Mutating a minibinder against a Chloroflexota cupin

The surface this minibinder covers, on a cupin from Chloroflexota, is part strand and part loop. Aromatic side chains lie among arginines and lysines there, and the loops offer backbone groups for hydrogen bonding. The binder is a helical protein of 89 residues.

Target sequence: MRQTTRSQQTTVRVVRWRGGQHPTLALMKQNLENHGLRPFKWSKQANYRYGVRSHGYTKSLYCVEGSVEIFVPESRQRITLRVGDRVDIPKGVRHSITVGQNGATCLEGTPARHRPRALATQSS

Starting binder sequence: GLSFEEKLAIVIKLMAKEEKVSEKELDKLGKLIVKYHKKGKMSENALTFYNDFSRKVDEVAAAGEKSTKDQIYKGYVMFAEVANDILDQ

Folding the sequences together gives this model.
Amino acid sequence: MRQTTRSQQTTVRVVRWRGGQHPTLALMKQNLENHGLRPFKWSKQANYRYGVRSHGYTKSLYCVEGSVEIFVPESRQRITLRVGDRVDIPKGVRHSITVGQNGATCLEGTPARHRPRALATQSS
Amino acid sequence: GLSFEEKLAIVIKLMAKEEKVSEKELDKLGKLIVKYHKKGKMSENALTFYNDFSRKVDEVAAAGEKSTKDQIYKGYVMFAEVANDILDQ
Repeated sequence: MRQTTRSQQTTVRVVRWRGGQHPTLALMKQNLENHGLRPFKWSKQANYRYGVRSHGYTKSLYCVEGSVEIFVPESRQRITLRVGDRVDIPKGVRHSITVGQNGATCLEGTPARHRPRALATQSS
Repeated sequence: GLSFEEKLAIVIKLMAKEEKVSEKELDKLGKLIVKYHKKGKMSENALTFYNDFSRKVDEVAAAGEKSTKDQIYKGYVMFAEVANDILDQ
């Protein structure tokens, strides 16, 4: 086990839905696309759990239906996303996701150019 | 039924087409992924993505040409996470 530097003070960023307009899938999708993210929609049944993981990229996640809880072990953050809420999870931040009691649909944004780094640069 | 490696080959062909990347390079990475999994050399993080990816391979291989772009893309992201983790050690 190595002691690393303390440069890892990153937590997740939560953006709660605000304003008078109802949060729709189309608006959430447009927000992701406006920030260069490629949206992917998923649904899971009540209490489904994505175990602790981290990504090699920054992930954005909207709750479209139901609810999810995000847990970040390093900071001990517990965040419940309701419809329209988004979390931004920085590259390398470990987290788990638990789907709420009534299931959830989420819209996940991944950088549009994320790919295996070992792929050769395209050349005809 | 098809073996996992046979299903993976189907999915790699679809990923290469949809993401406009070299099929041969994806095949090489796919073989590396299978080798690391068989040898128990994956990190905990990579194994998590591999398990999700293997389920996606079953789905996409079964659907074949009827796979949606979103399904193929999600598989590609998971594939990339496993491959990149392996390459980072």

However plausible, the structures and binding effects described here are computed, not measured. Each mutant is made from the best design so far and compared with it. Residues belong to the binder unless identified as the target's.

The first mutant combines D70E, E81D and N84W in helix 4. D70 rests against target F40. E81 touches target H55 and Y57 and hydrogen bonds to target G56 and H114, while N84 bonds to the backbone of target R115 and R117. The mutant comes out far behind in the prediction. It has no reliable placement on the target, and this comparison cannot divide the blame.

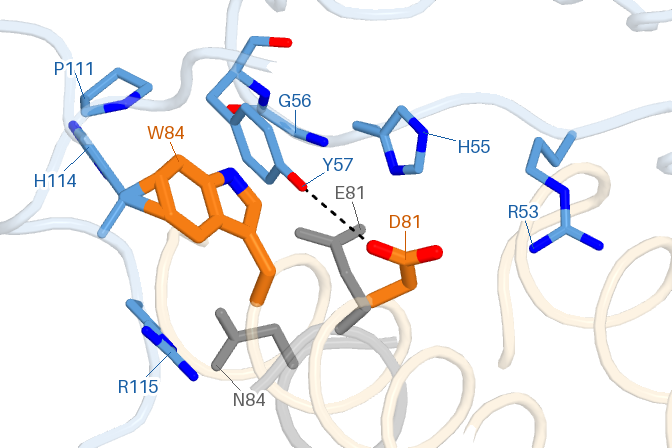
N84W and E81D near target H55, Y57, H114 and R115, with old side chains in gray, new ones in orange and target residues in blue. Here and below, any dashes link polar atoms that lie close in one sampled model; only those that persist from model to model count as bonds in the text.

D70E alone lengthens the acid beside target F40 by one methylene. This is predicted to destabilize the complex greatly, leaving the binder's position uncertain. Since the charge is unchanged, side-chain length probably matters here.

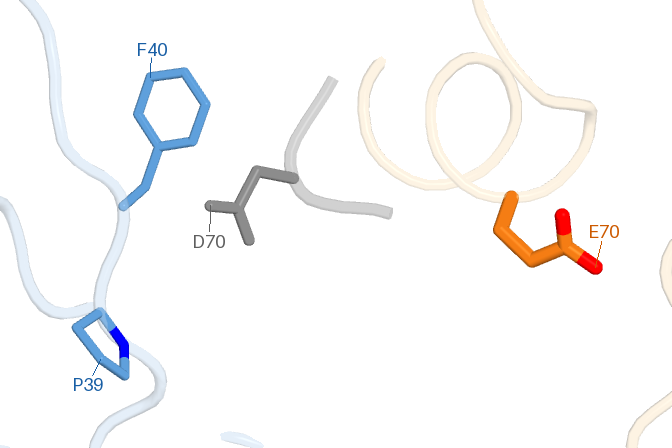
D70E overlaid on the earlier pose, beside target P39 and F40.

Next come E25D, R55I and Y73R. E25 in helix 2 grazes target L119, R55 in helix 3 has no lasting partner, and Y73 in helix 4 lies against target R38. The prediction puts this mutant far behind, with no dependable binding geometry. An arginine facing target R38 could be repelled, though that effect is not isolated.

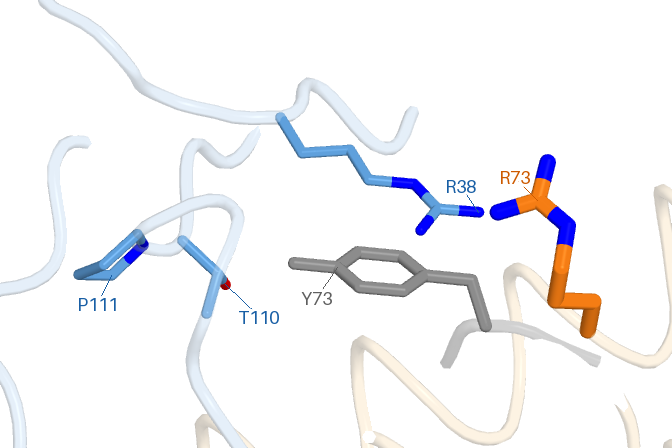
Y73R overlaid on the earlier pose, near target R38, T110 and P111.

L26G removes a helix 2 side chain that meets target L119. Strong destabilization is predicted, and the binder cannot be placed with confidence. Glycine offers almost no hydrophobic surface and may also loosen the helix.

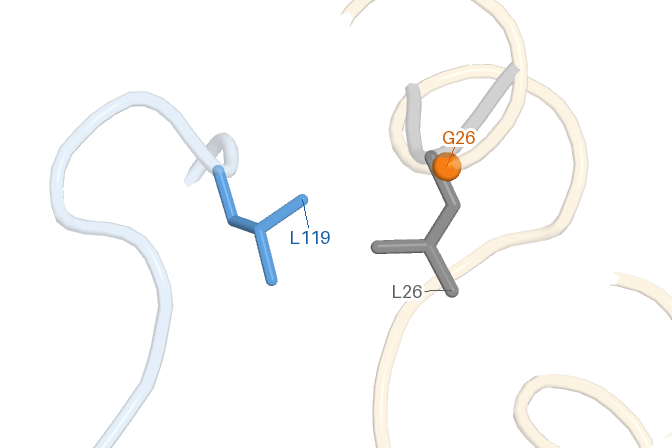
L26G and target L119, shown in the earlier pose.

Another mutant joins E25M, D52Y and F79I. E25 brushes target L119, D52 in helix 3 forms a salt bridge with target R53, and F79 in helix 4 leans on target P116. It falls far behind in the prediction, without a trustworthy pose. Losing the charge pair or the ring against proline could each contribute.

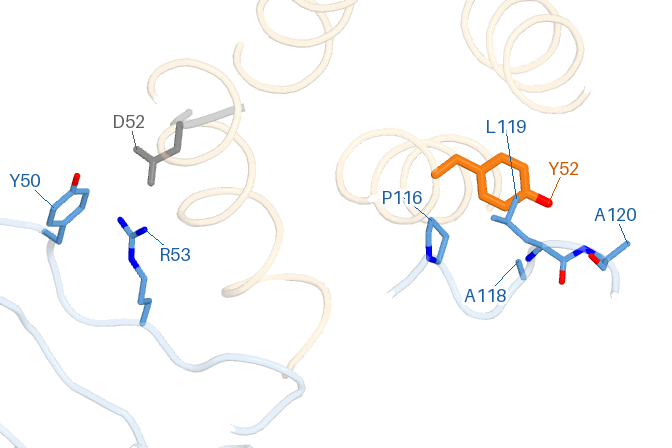
D52Y overlaid on the earlier pose, with target Y50, R53, P116 and L119.

L26G, D70N and Y76G together alter the contacts with target L119, with target F40 and, through Y76 in helix 4, with target R115 and P116. The set is predicted to destabilize the complex severely. No clear arrangement emerges, plausibly because glycines in two helices cost both packing and rigidity.

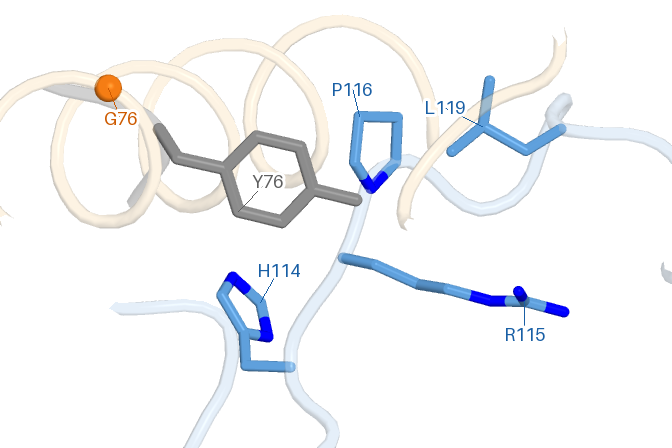
Y76G in the earlier pose, near target H114, R115, P116 and L119.

Y73Q replaces the ring lying against target R38 with an amide. It comes out far behind in the prediction, and its contacts cannot be read reliably. Both glutamine and the earlier arginine lack an aromatic face, which may be what suits the target's flat guanidinium group.

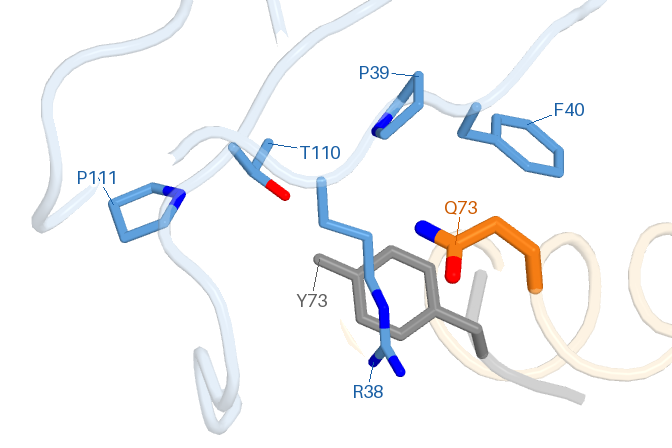
Y73Q with target R38, F40 and T110.

Q71R changes a helix 4 residue that only skims target F40. The predicted destabilization is large, and the pose is unresolved. So faint a contact does not explain this, although extra positive charge may be unwelcome near a basic surface.

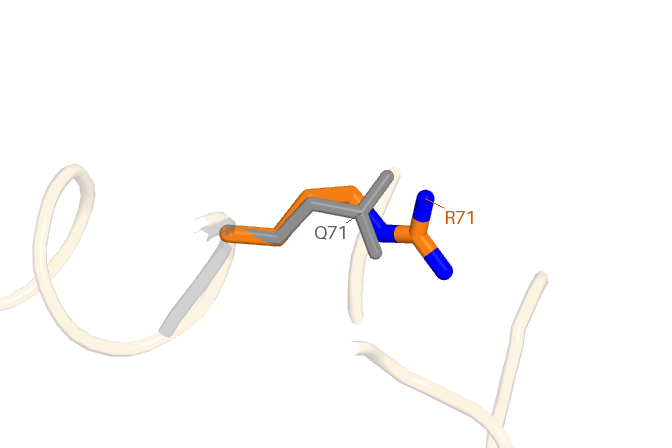
Q71R in the earlier pose, with no target residue close enough to draw.

Near the end of helix 4, D88G removes the acid paired with target R117. This mutant lands far behind in the prediction, with no settled placement. The salt bridge probably helps secure this end of the helix to the target's loop.

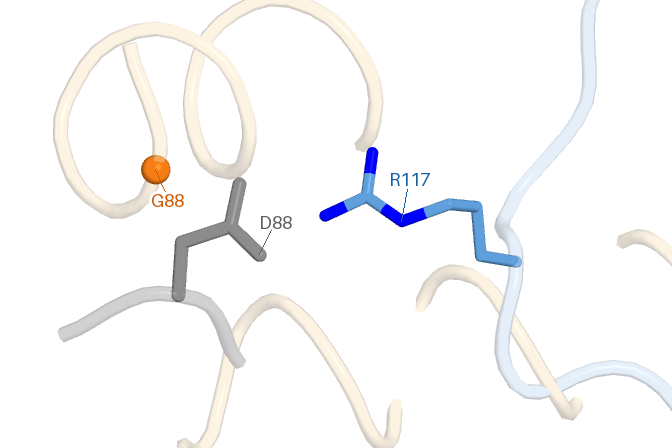
D88G overlaid on the earlier pose, beside target R117.

V77T swaps a methyl for a hydroxyl where helix 4 meets target Y57 and T110. It is predicted to destabilize the complex greatly. T77 keeps no consistent contact, Y76 leaves target P116, and E81 loses its bond to the backbone of target G56. The shapes are similar, so the likely cost is burying a polar group.

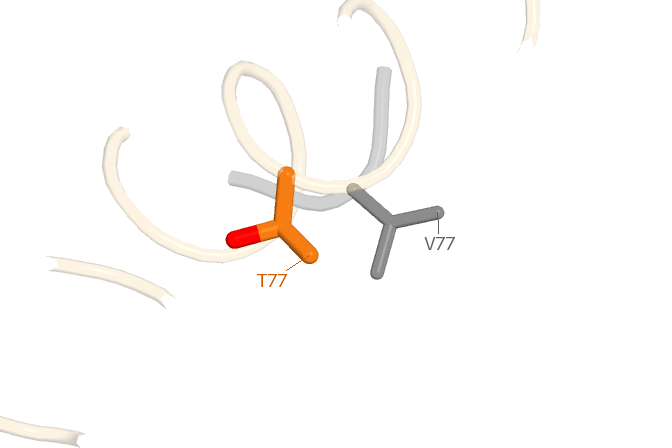
V77T with the old binder laid onto the new pose and no target residue near enough to draw.

N84D puts an acid in place of the amide that bonds to the backbone of target R115 and R117. In the prediction it comes out far behind, and no reliable complex forms. Asparagine's side chain can both donate and accept hydrogen bonds, whereas aspartate's only accepts, which may leave a target carbonyl unsatisfied.

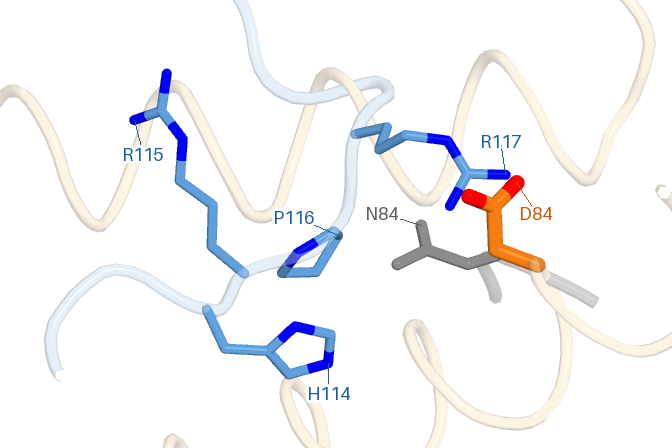
N84D in the earlier pose, along target H114 through R117.

N84Y gives the same backbone-binding position a large ring. This too is predicted to be strongly destabilizing, with the binding geometry left in doubt. Tyrosine, like the earlier tryptophan, probably cannot reproduce the compact amide's fit.

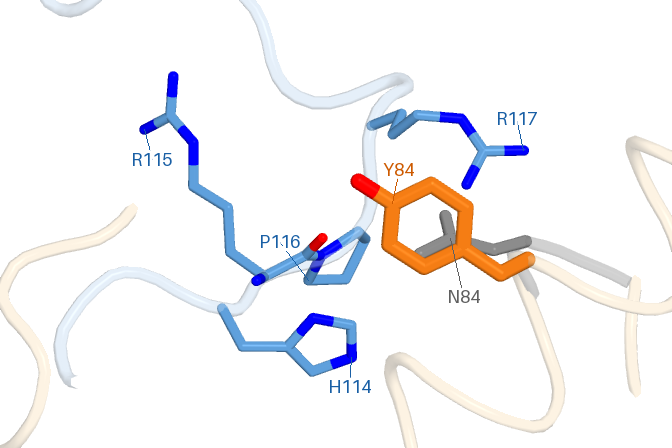
N84Y in the earlier pose, along target H114 through R117.

In helix 3, N45S shortens a residue that hydrogen bonds to the backbone of target S54. The prediction leaves it far behind and gives no convincing pose. Serine can form hydrogen bonds but may not reach this partner.

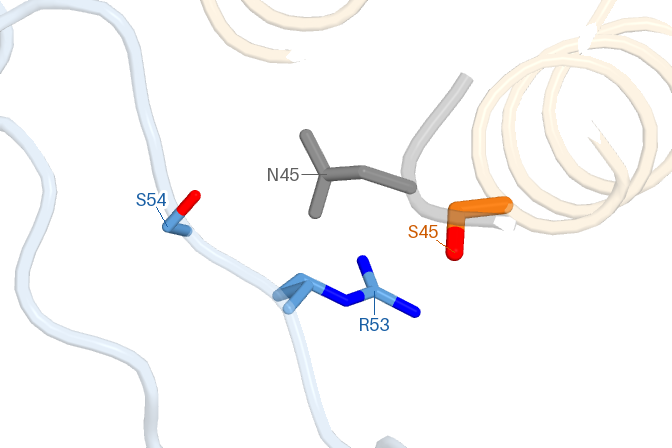
N45S overlaid on the earlier pose, near target R53 and S54.

K74Y replaces a helix 4 lysine that lies on target F40 and forms a salt bridge with target E108. The mutant comes out ahead in the prediction and becomes the best design so far. Y74 gives up the salt bridge but nestles against target F40 and W42 and hydrogen bonds to target Y50. Elsewhere, R55 bonds to target Y48, D70 bonds to the backbone of target K41, and Y73 reaches target F40, while V77 loses target Y57. Fuller engagement of the aromatic patch appears to outweigh the losses.

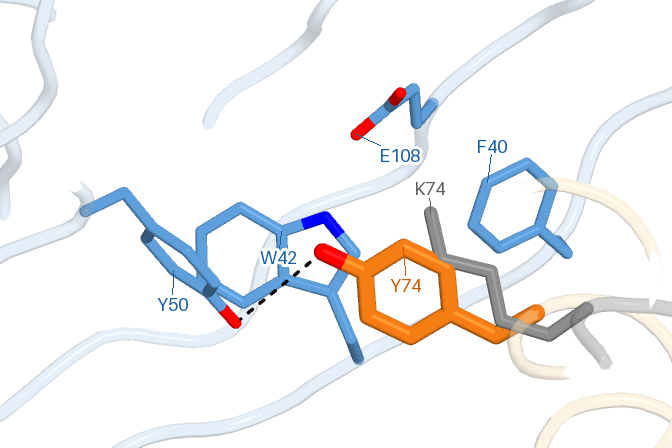
K74Y with target F40, W42, Y50 and E108.

With Y74 carried forward, D27N neutralizes a helix 2 residue that has no regular contact with the target. It is predicted to destabilize the complex. N27 finds no partner either, so the contacts offer no explanation.

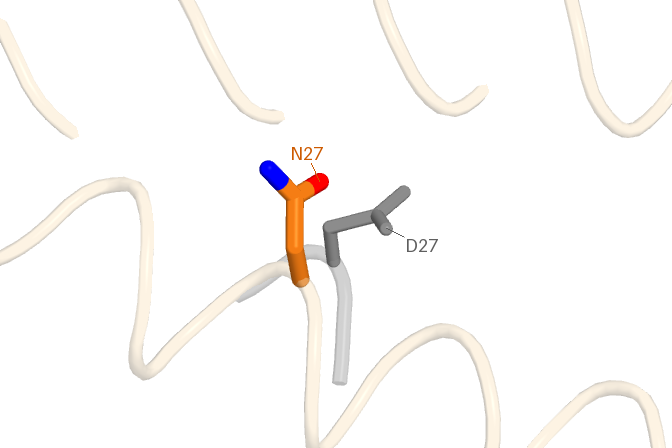
D27N, with no target residue within drawing distance.

L29F, F79W and N84T all change residues facing one loop. L29 in helix 2 touches target P116 and L119, F79 touches target P116, and N84 holds the neighboring target backbone. The mutant comes out behind in the prediction. The binder shifts: F29 has no lasting contact, W79 only grazes target L119, and T84 meets target G56 and bonds to target H114. D70 trades target F40 and K41 for a salt bridge with target K44, and R55 loses target Y48. The new contacts apparently do not repay those lost.

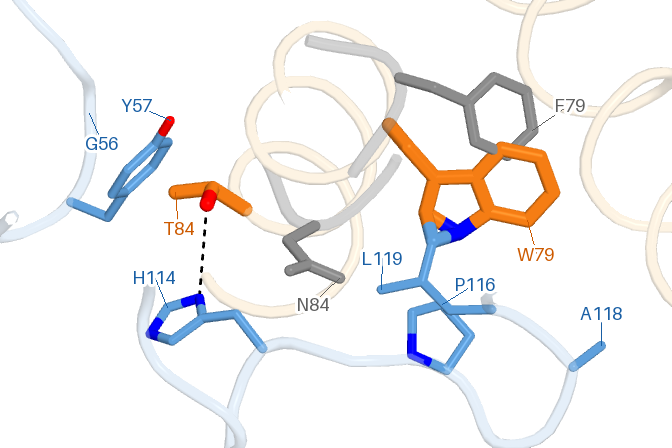
N84T and F79W with the old binder laid onto the new pose, near target G56, H114, P116 and L119.

The next mutant carries K56E, Y74K and E81D. K56 in helix 3 has no stable partner, Y74 engages target F40, W42 and Y50, and E81 contacts target H55, G56, Y57 and H114. The combination is predicted to stabilize the complex, and all three mutations pass into the best design so far. E56 and nearby E59 form salt bridges with target K44, and D81 hydrogen bonds to target Y57 and H114. The restored K74 keeps the tyrosine's partners despite sitting near the like charge of target K44. L87 gains contact with target R117, while Y73 and V77 lose target T110.

Reversing the charge at position 56 may make that neighboring lysine easier to accommodate, but no mutation can be credited alone. E81D also appeared in the first mutant, which shows why a poor combination does not condemn each of its members.

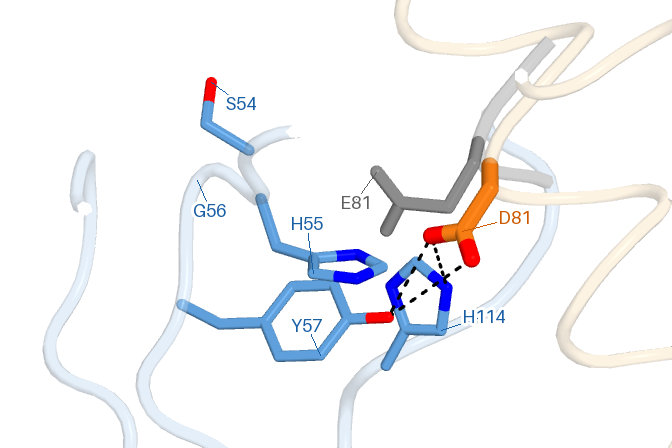
E81D with target H55, G56, Y57 and H114.

F49H, Y76F and L87E follow. F49 in helix 3 sits against target R53 and H55, Y76 against target R115 and P116, and L87 in helix 4 against target R117. The mutant comes out about level in the prediction and is not carried forward. Both new rings keep those partners, H49 adds a bond to the backbone of target S54, and E87 forms a salt bridge with target R117. The added polar contacts may only repay the cost of shedding water.

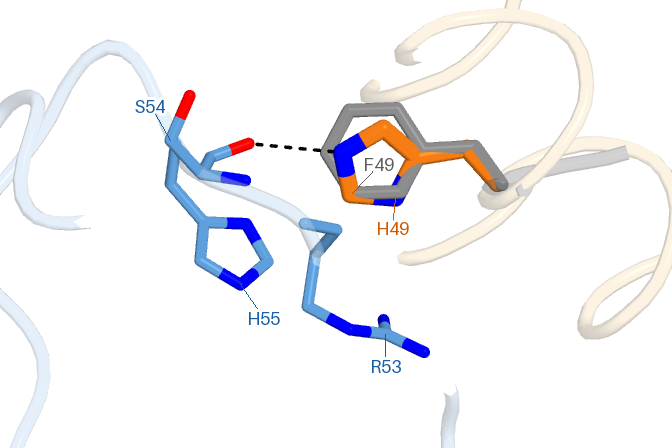
F49H beside target R53, S54 and H55.

L29D, R55M and Y76A span three helices. L29 touches target L119, R55 hydrogen bonds to target Y48 and the backbone of target R49, and Y76 covers target R115 and P116. Together they are predicted to destabilize the complex greatly, and the binder's placement becomes unreliable. Lost packing and lost hydrogen bonds are both plausible causes.

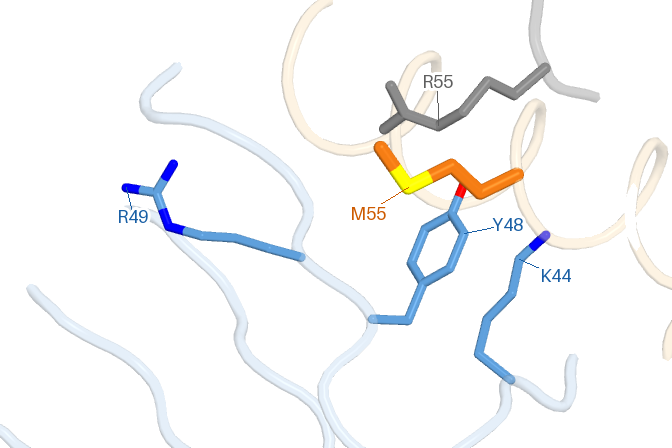
R55M overlaid on the earlier pose, near target K44, Y48 and R49.

The best design overall differs from the start by K56E and E81D, with position 74 back at lysine. It comes out far ahead of the start in the prediction, with a confidently modelled interface.

Final binder sequence: GLSFEEKLAIVIKLMAKEEKVSEKELDKLGKLIVKYHKKGKMSENALTFYNDFSREVDEVAAAGEKSTKDQIYKGYVMFADVANDILDQ

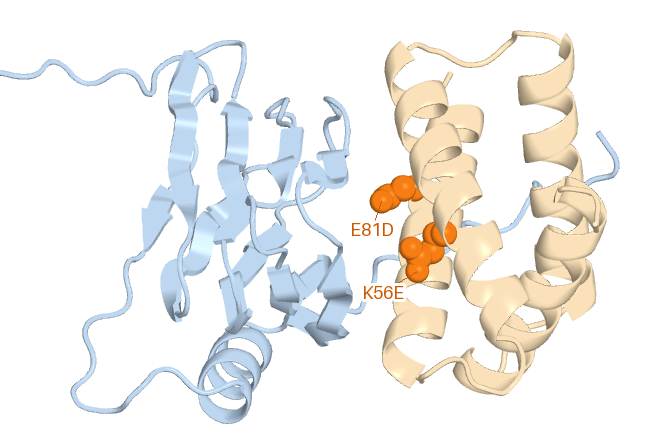
The whole final complex, with the target in pale blue, the binder in pale orange and the side chains changed by K56E and E81D as orange spheres.

The predictions favor a binder that meets this target's basic residues with acids: E19 at target R38, D52 at target R53, E56 and E59 at target K44, and D88 at target R117. Helix 4 carries much of the remaining interface. It does best with a short acid at 70, an aromatic ring at 73, nonpolar valine at 77 and asparagine at 84. Either tyrosine or lysine at 74 can reach the target's aromatic patch, and aspartate at 81 suits target Y57 and H114 in the final combination. Outside that helix, the favored choices include leucine at 26 and asparagine at 45. Rings at 49, 76 and 79 and arginine at 55 also appear useful, though they were changed only in groups.

The predictions argue against glycine at contact positions, a polar group at 77, arginine at 71 and any of the tested replacements for N84. Even conservative swaps deserve caution where a side chain's length or hydrogen-bonding pattern already matches the target.